Tuning an antibody Fv against a DUF1127 protein

This site posed a problem of mixed chemistry: leucines and a methionine, which favor burial, lay among acidic side chains that are costly to strip of water. The target was a DUF1127 domain-containing protein from Roseobacteraceae.

Target sequence: METTYTANSTTSWFSAPIEALRVNLQKRKIYRQTYCELSSLSDRALADLGLSRSMIKSLAREAAYGA

Starting Fv: VH: QVQLQESGPGLVKPSETLSLTCTVSGGSSSGRVSLWGWIRQPPGKGLEWIGSIYDGEDTYYNPSLKSRVTISVDTSKNQFSLKMNSMTAADTAVYYCARLRLKLDFDIILKTILYIDYWGQGTLVTVSS VL: QSALTQPPSVSGAPGQRVAISCTGSSASIGVRAGVHWYQQLPRTAPKLLIYGNNKRPSGVPDRFSGSQSGTSASLVITGLQPEDEADYFCQSRRRGRLMPVFGTGTKVTVL

Backbone model:
């Protein structure tokens, strides 16, 4: 119990900007992965999902950033 | 909150064209993938999708109605419209405008889901001589 | 373009459980489309009840739940209340199209 409480509390405060950066980088990774996966599909494969290529960017953005 | 309100005539003569407008107010669809659509319900019966429009350009129509349906958008008025030619008594129904959401759903496998999150209150259109 | 099949009616006493089936084909209910449910109270517009098989929008009580298996889906209402008396419609998307496909509708009667 010694340094764990202090480290967790102190780490939480000092890690807030680092956690915000980590969350942003994770969202950008999700965007790139989703965009690349959908973009690599054939027109037929996209149509089977009900999608057109004009939707890919918007769908990837929503998937990564939520709104 | 998104609010949708249908407007147009409640009575249409056989063979004439139905023209309805939906006014969109409130809310923002920024960053969300939405389509704007029309759905109808004959009295005491089920729901039938008529058509939808994506990004003001790409239209999708029910194949059984496609030959006589046109959906369009007026972005300056926050409105979208339905025109349906050659109306008959079988077209008597409550007409709803709607916002459809298109989403990726990351469950066990990747899905694309299409559902209606907002409906207008509906307007009864009667086709009668 | 064929509608999803639902029973025309189900009934239950207050407090009981009712289940509404929704059956399609591989062209209308599949692993890539999801099933959604709408509640239509008398003389009102439908309202979203469940989306993506099992997700409840804000404000929908947890006594409503949904599931999907194969080409079938189910809406379950537990703790049935008098205000649950309504028509219920399932909806999926046609395979290969951005085309909503509705079920035939089920009237729930509270005895």
């Amino acid at each position: 119990m010694e340094t764990t409480y202090t480290a967790n509390s102190t780490t939480s405060w000092f890690s807030a900007p680092i956690e915000a950066l980590r969350v942003n980088l994770q969202k950008r990774k999700i965007y790139r992965q989703t965009y690349c996966e959908l973009s690599s599909l054939s027109d037929r494969a996209l149509a089977d999902l009900g999608l057109s290529r004009s939707m890919i960017k918007s769908l990837a953005r929503e998937a990564a950033y939520g709104a | 909150q998104v609010q949708l309100q249908e407007s147009g005539p409640g009575l249409v003569k056989p063979s004439e064209t139905l023209s309805l407008t939906c006014t969109v107010s409130g809310g923002s669809s920024s960053g969300r993938v939405s389509l704007w659509g029309w759905i109808r319900q004959p009295p005491g019966k089920g729901l039938e999708w008529i058509g939808s429009i994506y990004d003001g350009e790409d239209t999708y129509y029910n194949p059984s109605l496609k030959s006589r349906v046109t959906i369009s958008v007026d972005t300056s008025k926050n409105q979208f419209s339905l025109k349906m030619n050659s109306m008959t008594a079988a077209d008597t129904a409550v007409y709803y405008c709607a916002r459809l959401r298109l989403k990726l759903d990351f469950d066990i496998i990747l899905k694309t889901i299409l559902y209606i999150d907002y409906w207008g209150q509906g307007t009864l259109v009667t086709v009668s001589s | 373009q064929s509608a999803l099949t639902q029973p025309p009616s189900v009934s239950g006493a207050p407090g009981q459980r009712v289940a509404i089936s929704c059956t399609g084909s591989s062209a209308s209910i599949g692993v890539r489309a999801g099933v959604h449910w709408y509640q239509q109270l008398p003389r009102t517009a439908p309202k979203l009840l469940i989306y993506g098989n099992n997700k409840r929008p804000s404000g929908v009580p947890d006594r409503f739940s949904g599931s999907q298996s194969g080409t079938s889906a189910s809406l379950v209402i537990t703790g049935l209340q008098p205000e649950d008396e309504a028509d219920y419609f399932c909806q999926s998307r046609r395979r290969g199209r951005l085309m909503p496909v509705f079920g035939t509708g089920t009237k729930v009667t509270v005895l």

All structures and binding effects here are computational estimates that only experiments could confirm. Binder residues are marked HC (heavy chain) or LC (light chain) and numbered sequentially along each chain; unmarked residues are the target's. Each trial was made from, and compared with, the best design so far, called the parent. The starting Fv could not be placed reliably on the target.

1. With K to G at HC position 103 and R to N at LC position 93, engagement was predicted to be impaired. Both removed a positive charge from a CDR3 loop, but neither design had a reliable pose, so contacts offered no explanation. The parent stayed.

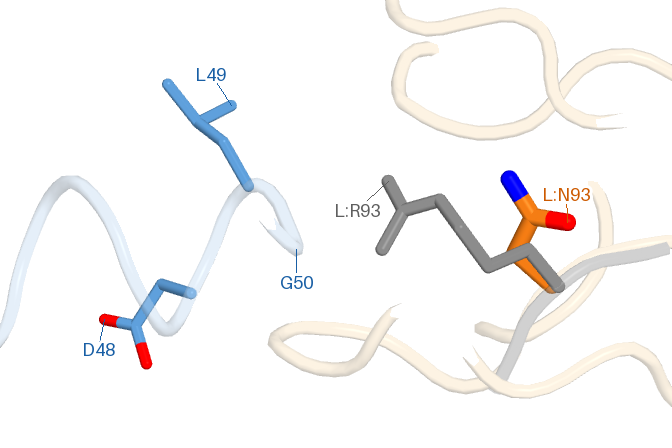
R to N at LC position 93 near D48, L49 and G50, with the old side chain gray, the new one orange and target residues blue. Each close-up shows one of several predicted models, with close polar atoms joined by dashes; only those that persist from model to model count as bonds in the text.

2. Once I to L at HC position 113 was adopted, the modelled Fv bound more tightly and became the parent. It now had a defined pose, yet this CDR-H3 leucine made no consistent target contact. Moving the side-chain branch may have changed the loop's preferred shape.

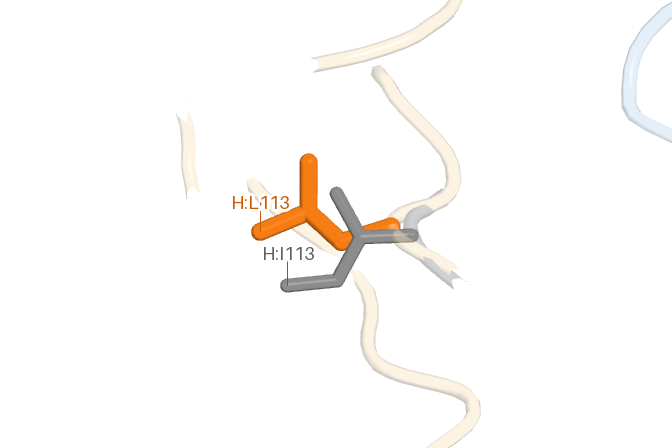
I to L at HC position 113, with no target residue close enough to draw.

3. The model's output for R to W at HC position 32, R to T at HC 101, F to V at HC 106 and R to H at LC 93 was severely impaired binding. In the parent, HC R32 lay against E62, HC R101 formed a salt bridge with it, HC F106 rested on T34, and LC R93 hydrogen-bonded to the L49 backbone. The variant had no dependable pose and was dropped; the blame could not be divided.

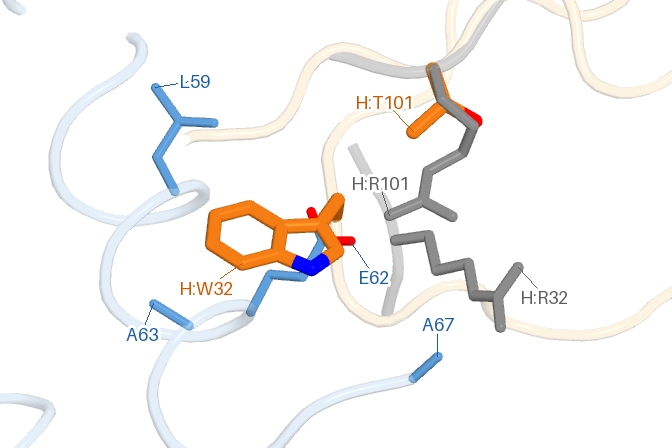
R to W at HC position 32 and R to T at HC 101, overlaid on the parent's pose near L59, E62 and A67.

4. In the screen, Y to L at HC position 54 with T to D at HC 112 was predicted to weaken binding greatly. HC Y54, in CDR-H2, had covered M55, while HC T112 had hydrogen-bonded to the L49 backbone and nestled against L49 and L51. A carboxylate would plausibly suit those leucines poorly, though losing the ring could also have mattered. The pose became uncertain, and the parent stayed.

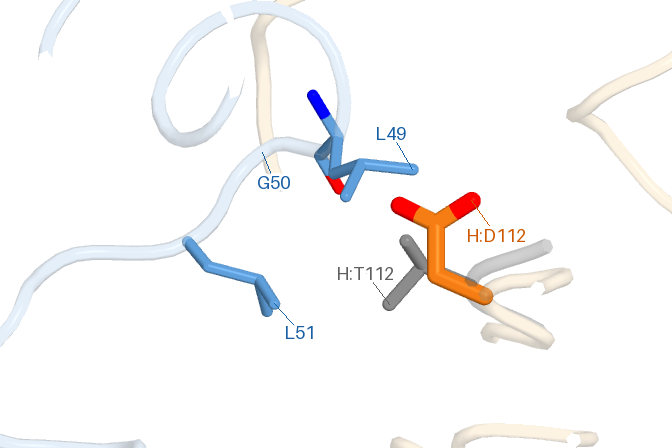
T to D at HC position 112, overlaid on the parent's pose beside L49, G50 and L51.

5. E to N at HC position 57 amounted to a neutral change in predicted binding. Neither side chain at this CDR-H2 position engaged the target consistently, and the mutation was not kept.

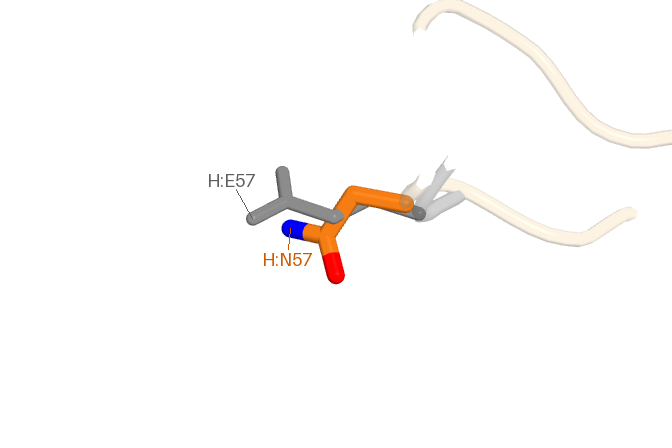
E to N at HC position 57, with no target residue near enough to show.

6. The variant with L to I at HC position 104 and R to F at LC 95 behaved computationally much like the parent, which stayed. HC I104 retained the contact with L59 and added L38, while LC F95 merely leaned on D48, where the arginine had formed a salt bridge. HC F106 reached E37, but the HC V33 backbone bond to E62 and some packing on L51 and M55 disappeared. Gains and losses may have cancelled.

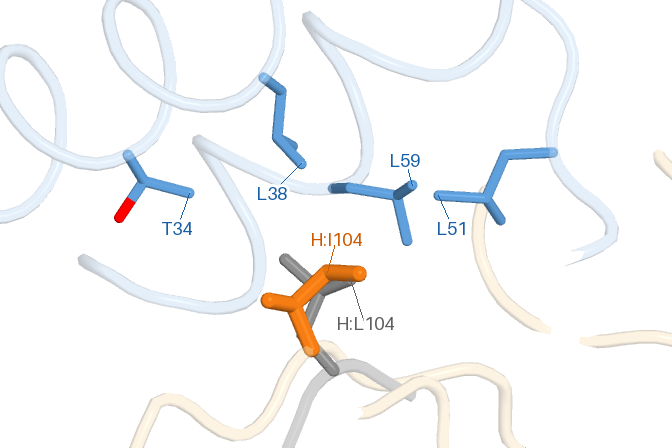
L to I at HC position 104 among T34, L38, L51 and L59.

7. With E to N at HC position 57, F to Y at HC 106 and L to F at HC 114, engagement was predicted to be enhanced, and all were carried forward. HC F106 had rested on T34; the tyrosine instead packed against E37 and hydrogen-bonded to it, as its hydroxyl allows. The other two positions made no consistent contact. Elsewhere, HC Y60 met M55 and LC R93 bonded to the D48 backbone, while the contacts of HC L102 with L59, LC G96 with D48 and LC L98 with M55 lapsed. The tyrosine was an attractive explanation, but was never isolated.

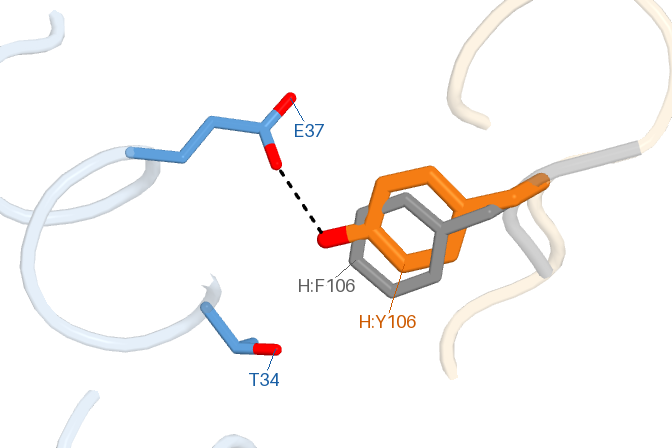
F to Y at HC position 106 beside T34 and E37.

8. Once G to I at HC position 31, Y to N at HC 54 and L to T at HC 104 were introduced, the modelled Fv bound far more loosely. HC G31 had only grazed E62, but HC Y54 had covered M55 and hydrogen-bonded to S58, and HC L104 had touched L59. Smaller, polar replacements probably sacrificed hydrophobic burial, although added bulk at HC 31 could have contributed. No reliable pose remained, and the variant was discarded.

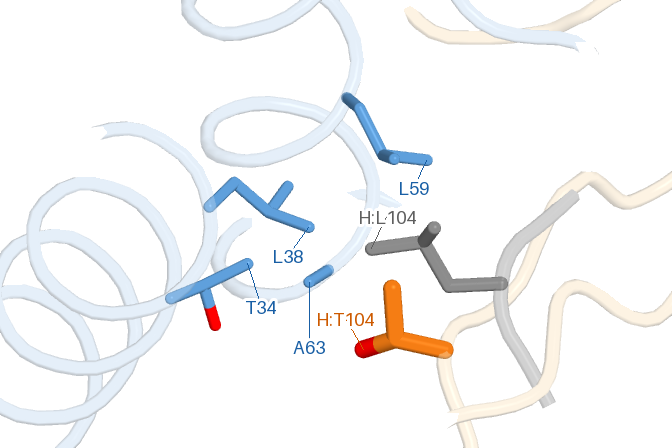
L to T at HC position 104 near T34, L38 and L59.

9. For D to S at HC position 107 with S to N at LC 28, R to Y at LC 32 and A to N at LC 33, the model returned improved binding, making this the parent. LC R32, in CDR-L1, had packed against L49, whereas the tyrosine only brushed D48 and L49. The other positions had no persistent contacts before or after, so the interface did not explain the gain.

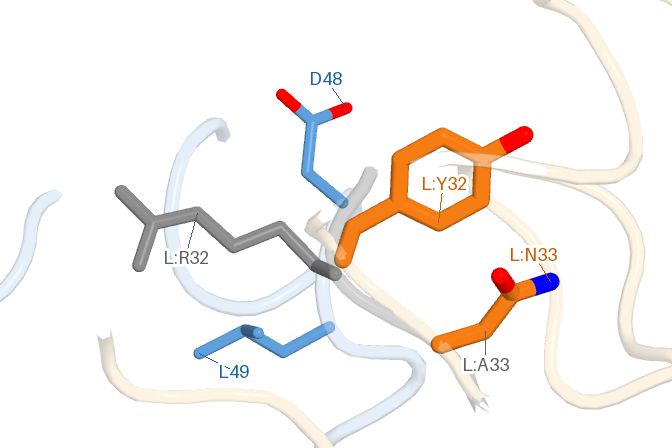
R to Y at LC position 32 and A to N at LC 33 near D48 and L49.

10. The combination of R to D at HC position 32, Y to L at HC 54, L to F at HC 104 and T to K at HC 112 was predicted to weaken binding sharply. It altered the residues lying against E62, M55, L38 and L59, and L49 and L51, respectively. Again a charge at HC 112 and loss of the HC 54 ring accompanied loss of a reliable pose, without either being singled out. The parent stayed.

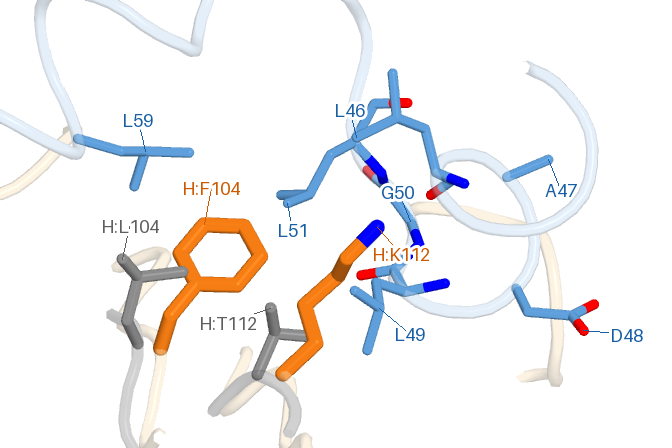
T to K at HC position 112 and L to F at HC 104, overlaid on the parent's pose near L49, L51 and L59.

11. L to D at HC position 102 was a large setback in predicted binding and was rejected. This CDR-H3 leucine had sat against L51 and M55, and the aspartate variant could not be placed with confidence. The likely reason was the cost of burying a charge against nonpolar side chains.

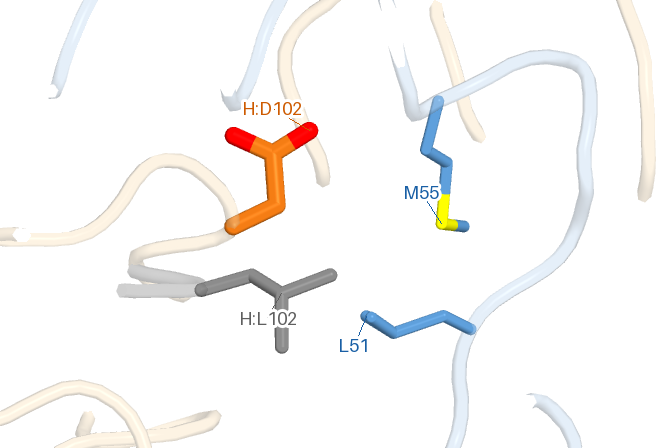
L to D at HC position 102, overlaid on the parent's pose beside L51 and M55.

12. The variant with R to E at HC position 32 and I to F at HC 116 behaved as an improved binder in the model and became the parent. In CDR-H1, the arginine had lain against E62; the glutamate touched A67 instead. HC 116 had no lasting contact either way. HC V33 now packed against E62, HC Y54 hydrogen-bonded to S58, and HC L102 exchanged M55 for L59. A small reseating may have helped, and a positive charge at HC 32 was evidently dispensable.

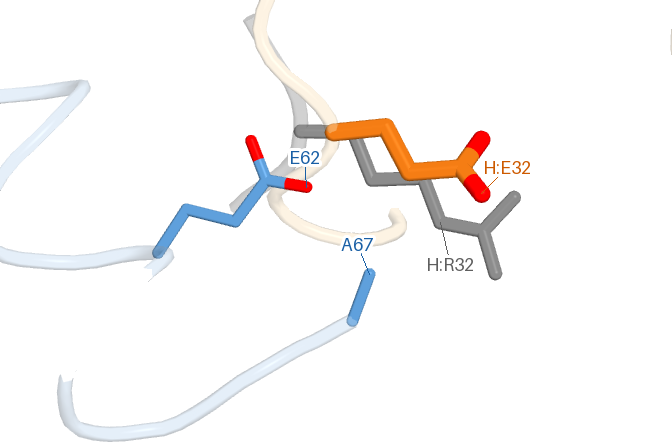
R to E at HC position 32 near E62 and A67.

13. With L to F at HC position 102, engagement was expected to be impaired, so the leucine stayed. The ring added G50 and M55 to the existing L51 and L59 contacts, and LC R93 and LC G96 gained bonds to the target backbone. However, HC Y60 lost M55, HC T112 lost L51 and HC F114 lost G50. The larger side chain apparently displaced its neighbors, suggesting that size mattered here as well as hydrophobicity.

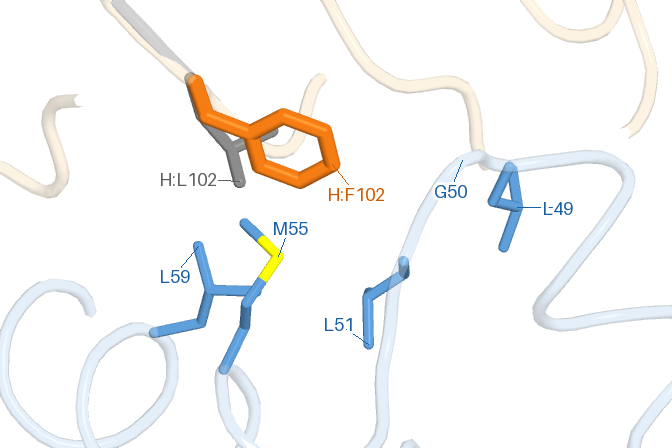
L to F at HC position 102 among G50, L51, M55 and L59.

14. Once V to Y at HC position 33, Y to R at HC 54, L to M at HC 102 and G to L at LC 96 were made, the modelled Fv bound much more loosely. HC V33 had fitted against S58, L59 and E62, its backbone bonding to E62. HC Y54 had engaged M55 and S58, HC L102 had met L51 and L59, and LC G96 had skimmed A47 and D48. Crowding was a plausible cause, but without a trustworthy pose no culprit emerged. None was kept.

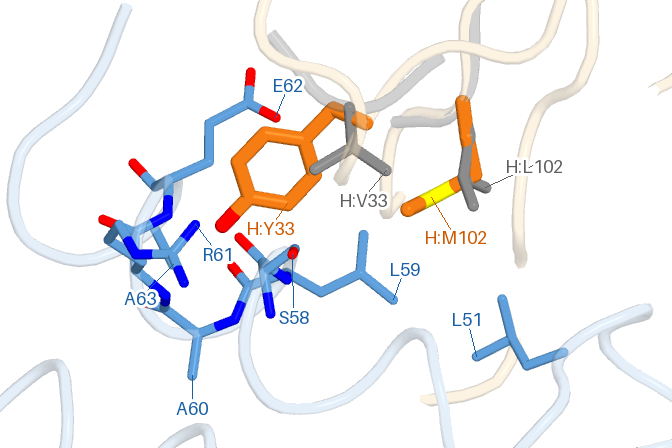
V to Y at HC position 33 and L to M at HC 102, overlaid on the parent's pose near L51, S58, L59 and E62.

15. The model's output for Y to R at HC position 106 was essentially unaltered binding. A salt bridge to E37 replaced the tyrosine's hydrogen bond and packing, suggesting that either donor could serve this carboxylate. The tyrosine stayed.

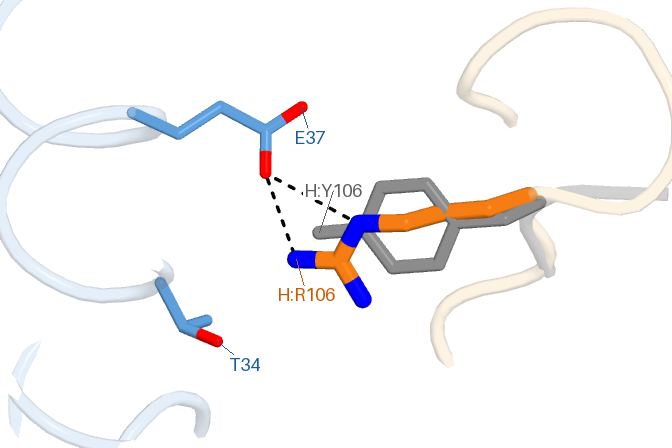
Y to R at HC position 106 beside T34 and E37.

16. Y to Q at LC position 32 was predicted to leave binding about unchanged and was not adopted. The glutamine lay against L49, where the tyrosine had only brushed D48 and L49, and HC Y54 gained contact with S54. This looked like a tolerant edge position.

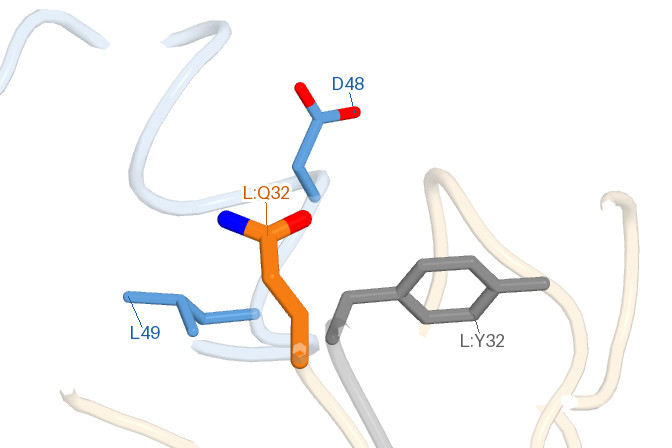
Y to Q at LC position 32 near D48 and L49.

The best design was that of trial 12, which also carried the mutations from trials 2, 7 and 9. It had a confidently modelled interface and was predicted to bind far better than the start.

Final Fv: VH: QVQLQESGPGLVKPSETLSLTCTVSGGSSSGEVSLWGWIRQPPGKGLEWIGSIYDGNDTYYNPSLKSRVTISVDTSKNQFSLKMNSMTAADTAVYYCARLRLKLDYSIILKTLFYFDYWGQGTLVTVSS VL: QSALTQPPSVSGAPGQRVAISCTGSSANIGVYNGVHWYQQLPRTAPKLLIYGNNKRPSGVPDRFSGSQSGTSASLVITGLQPEDEADYFCQSRRRGRLMPVFGTGTKVTVL

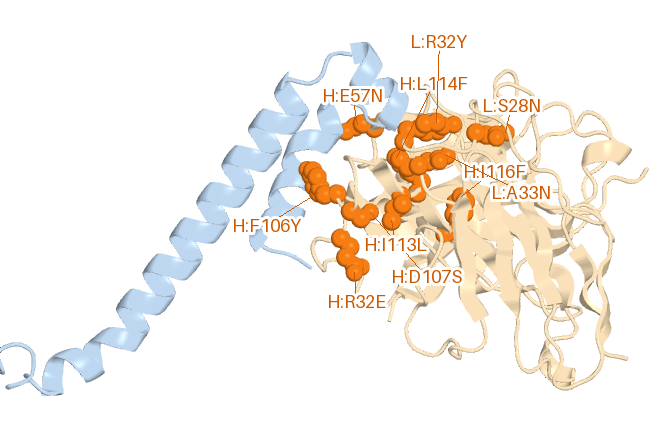
The final complex, with the target pale blue, the binder pale orange and side chains differing from the start as orange spheres.

The predictions favored a closely fitted hydrophobic center. Leucine at HC 102, against L51 and L59, had the clearest support. Around it lay an aliphatic residue at HC 104 on L59, compact HC V33 against the S58–E62 stretch, and HC Y54 and HC Y60 over M55. The target's loop and adjoining helix end were held by HC L110, HC T112 and HC F114, with backbone hydrogen bonds accepted or offered around A47–L49 by HC T112, LC R93 and LC R97. Polar partners completed the site: HC R101 for E62, tyrosine or arginine at HC 106 for E37, and HC D58 for S54.

The predictions argued against charge or a bulky ring at HC 102. They also discouraged charging HC 112 or replacing HC Y54, although those changes were only tested in combinations. Extra contacts did not guarantee better predicted binding, whereas a conservative CDR-H3 mutation with no steady contact could improve it.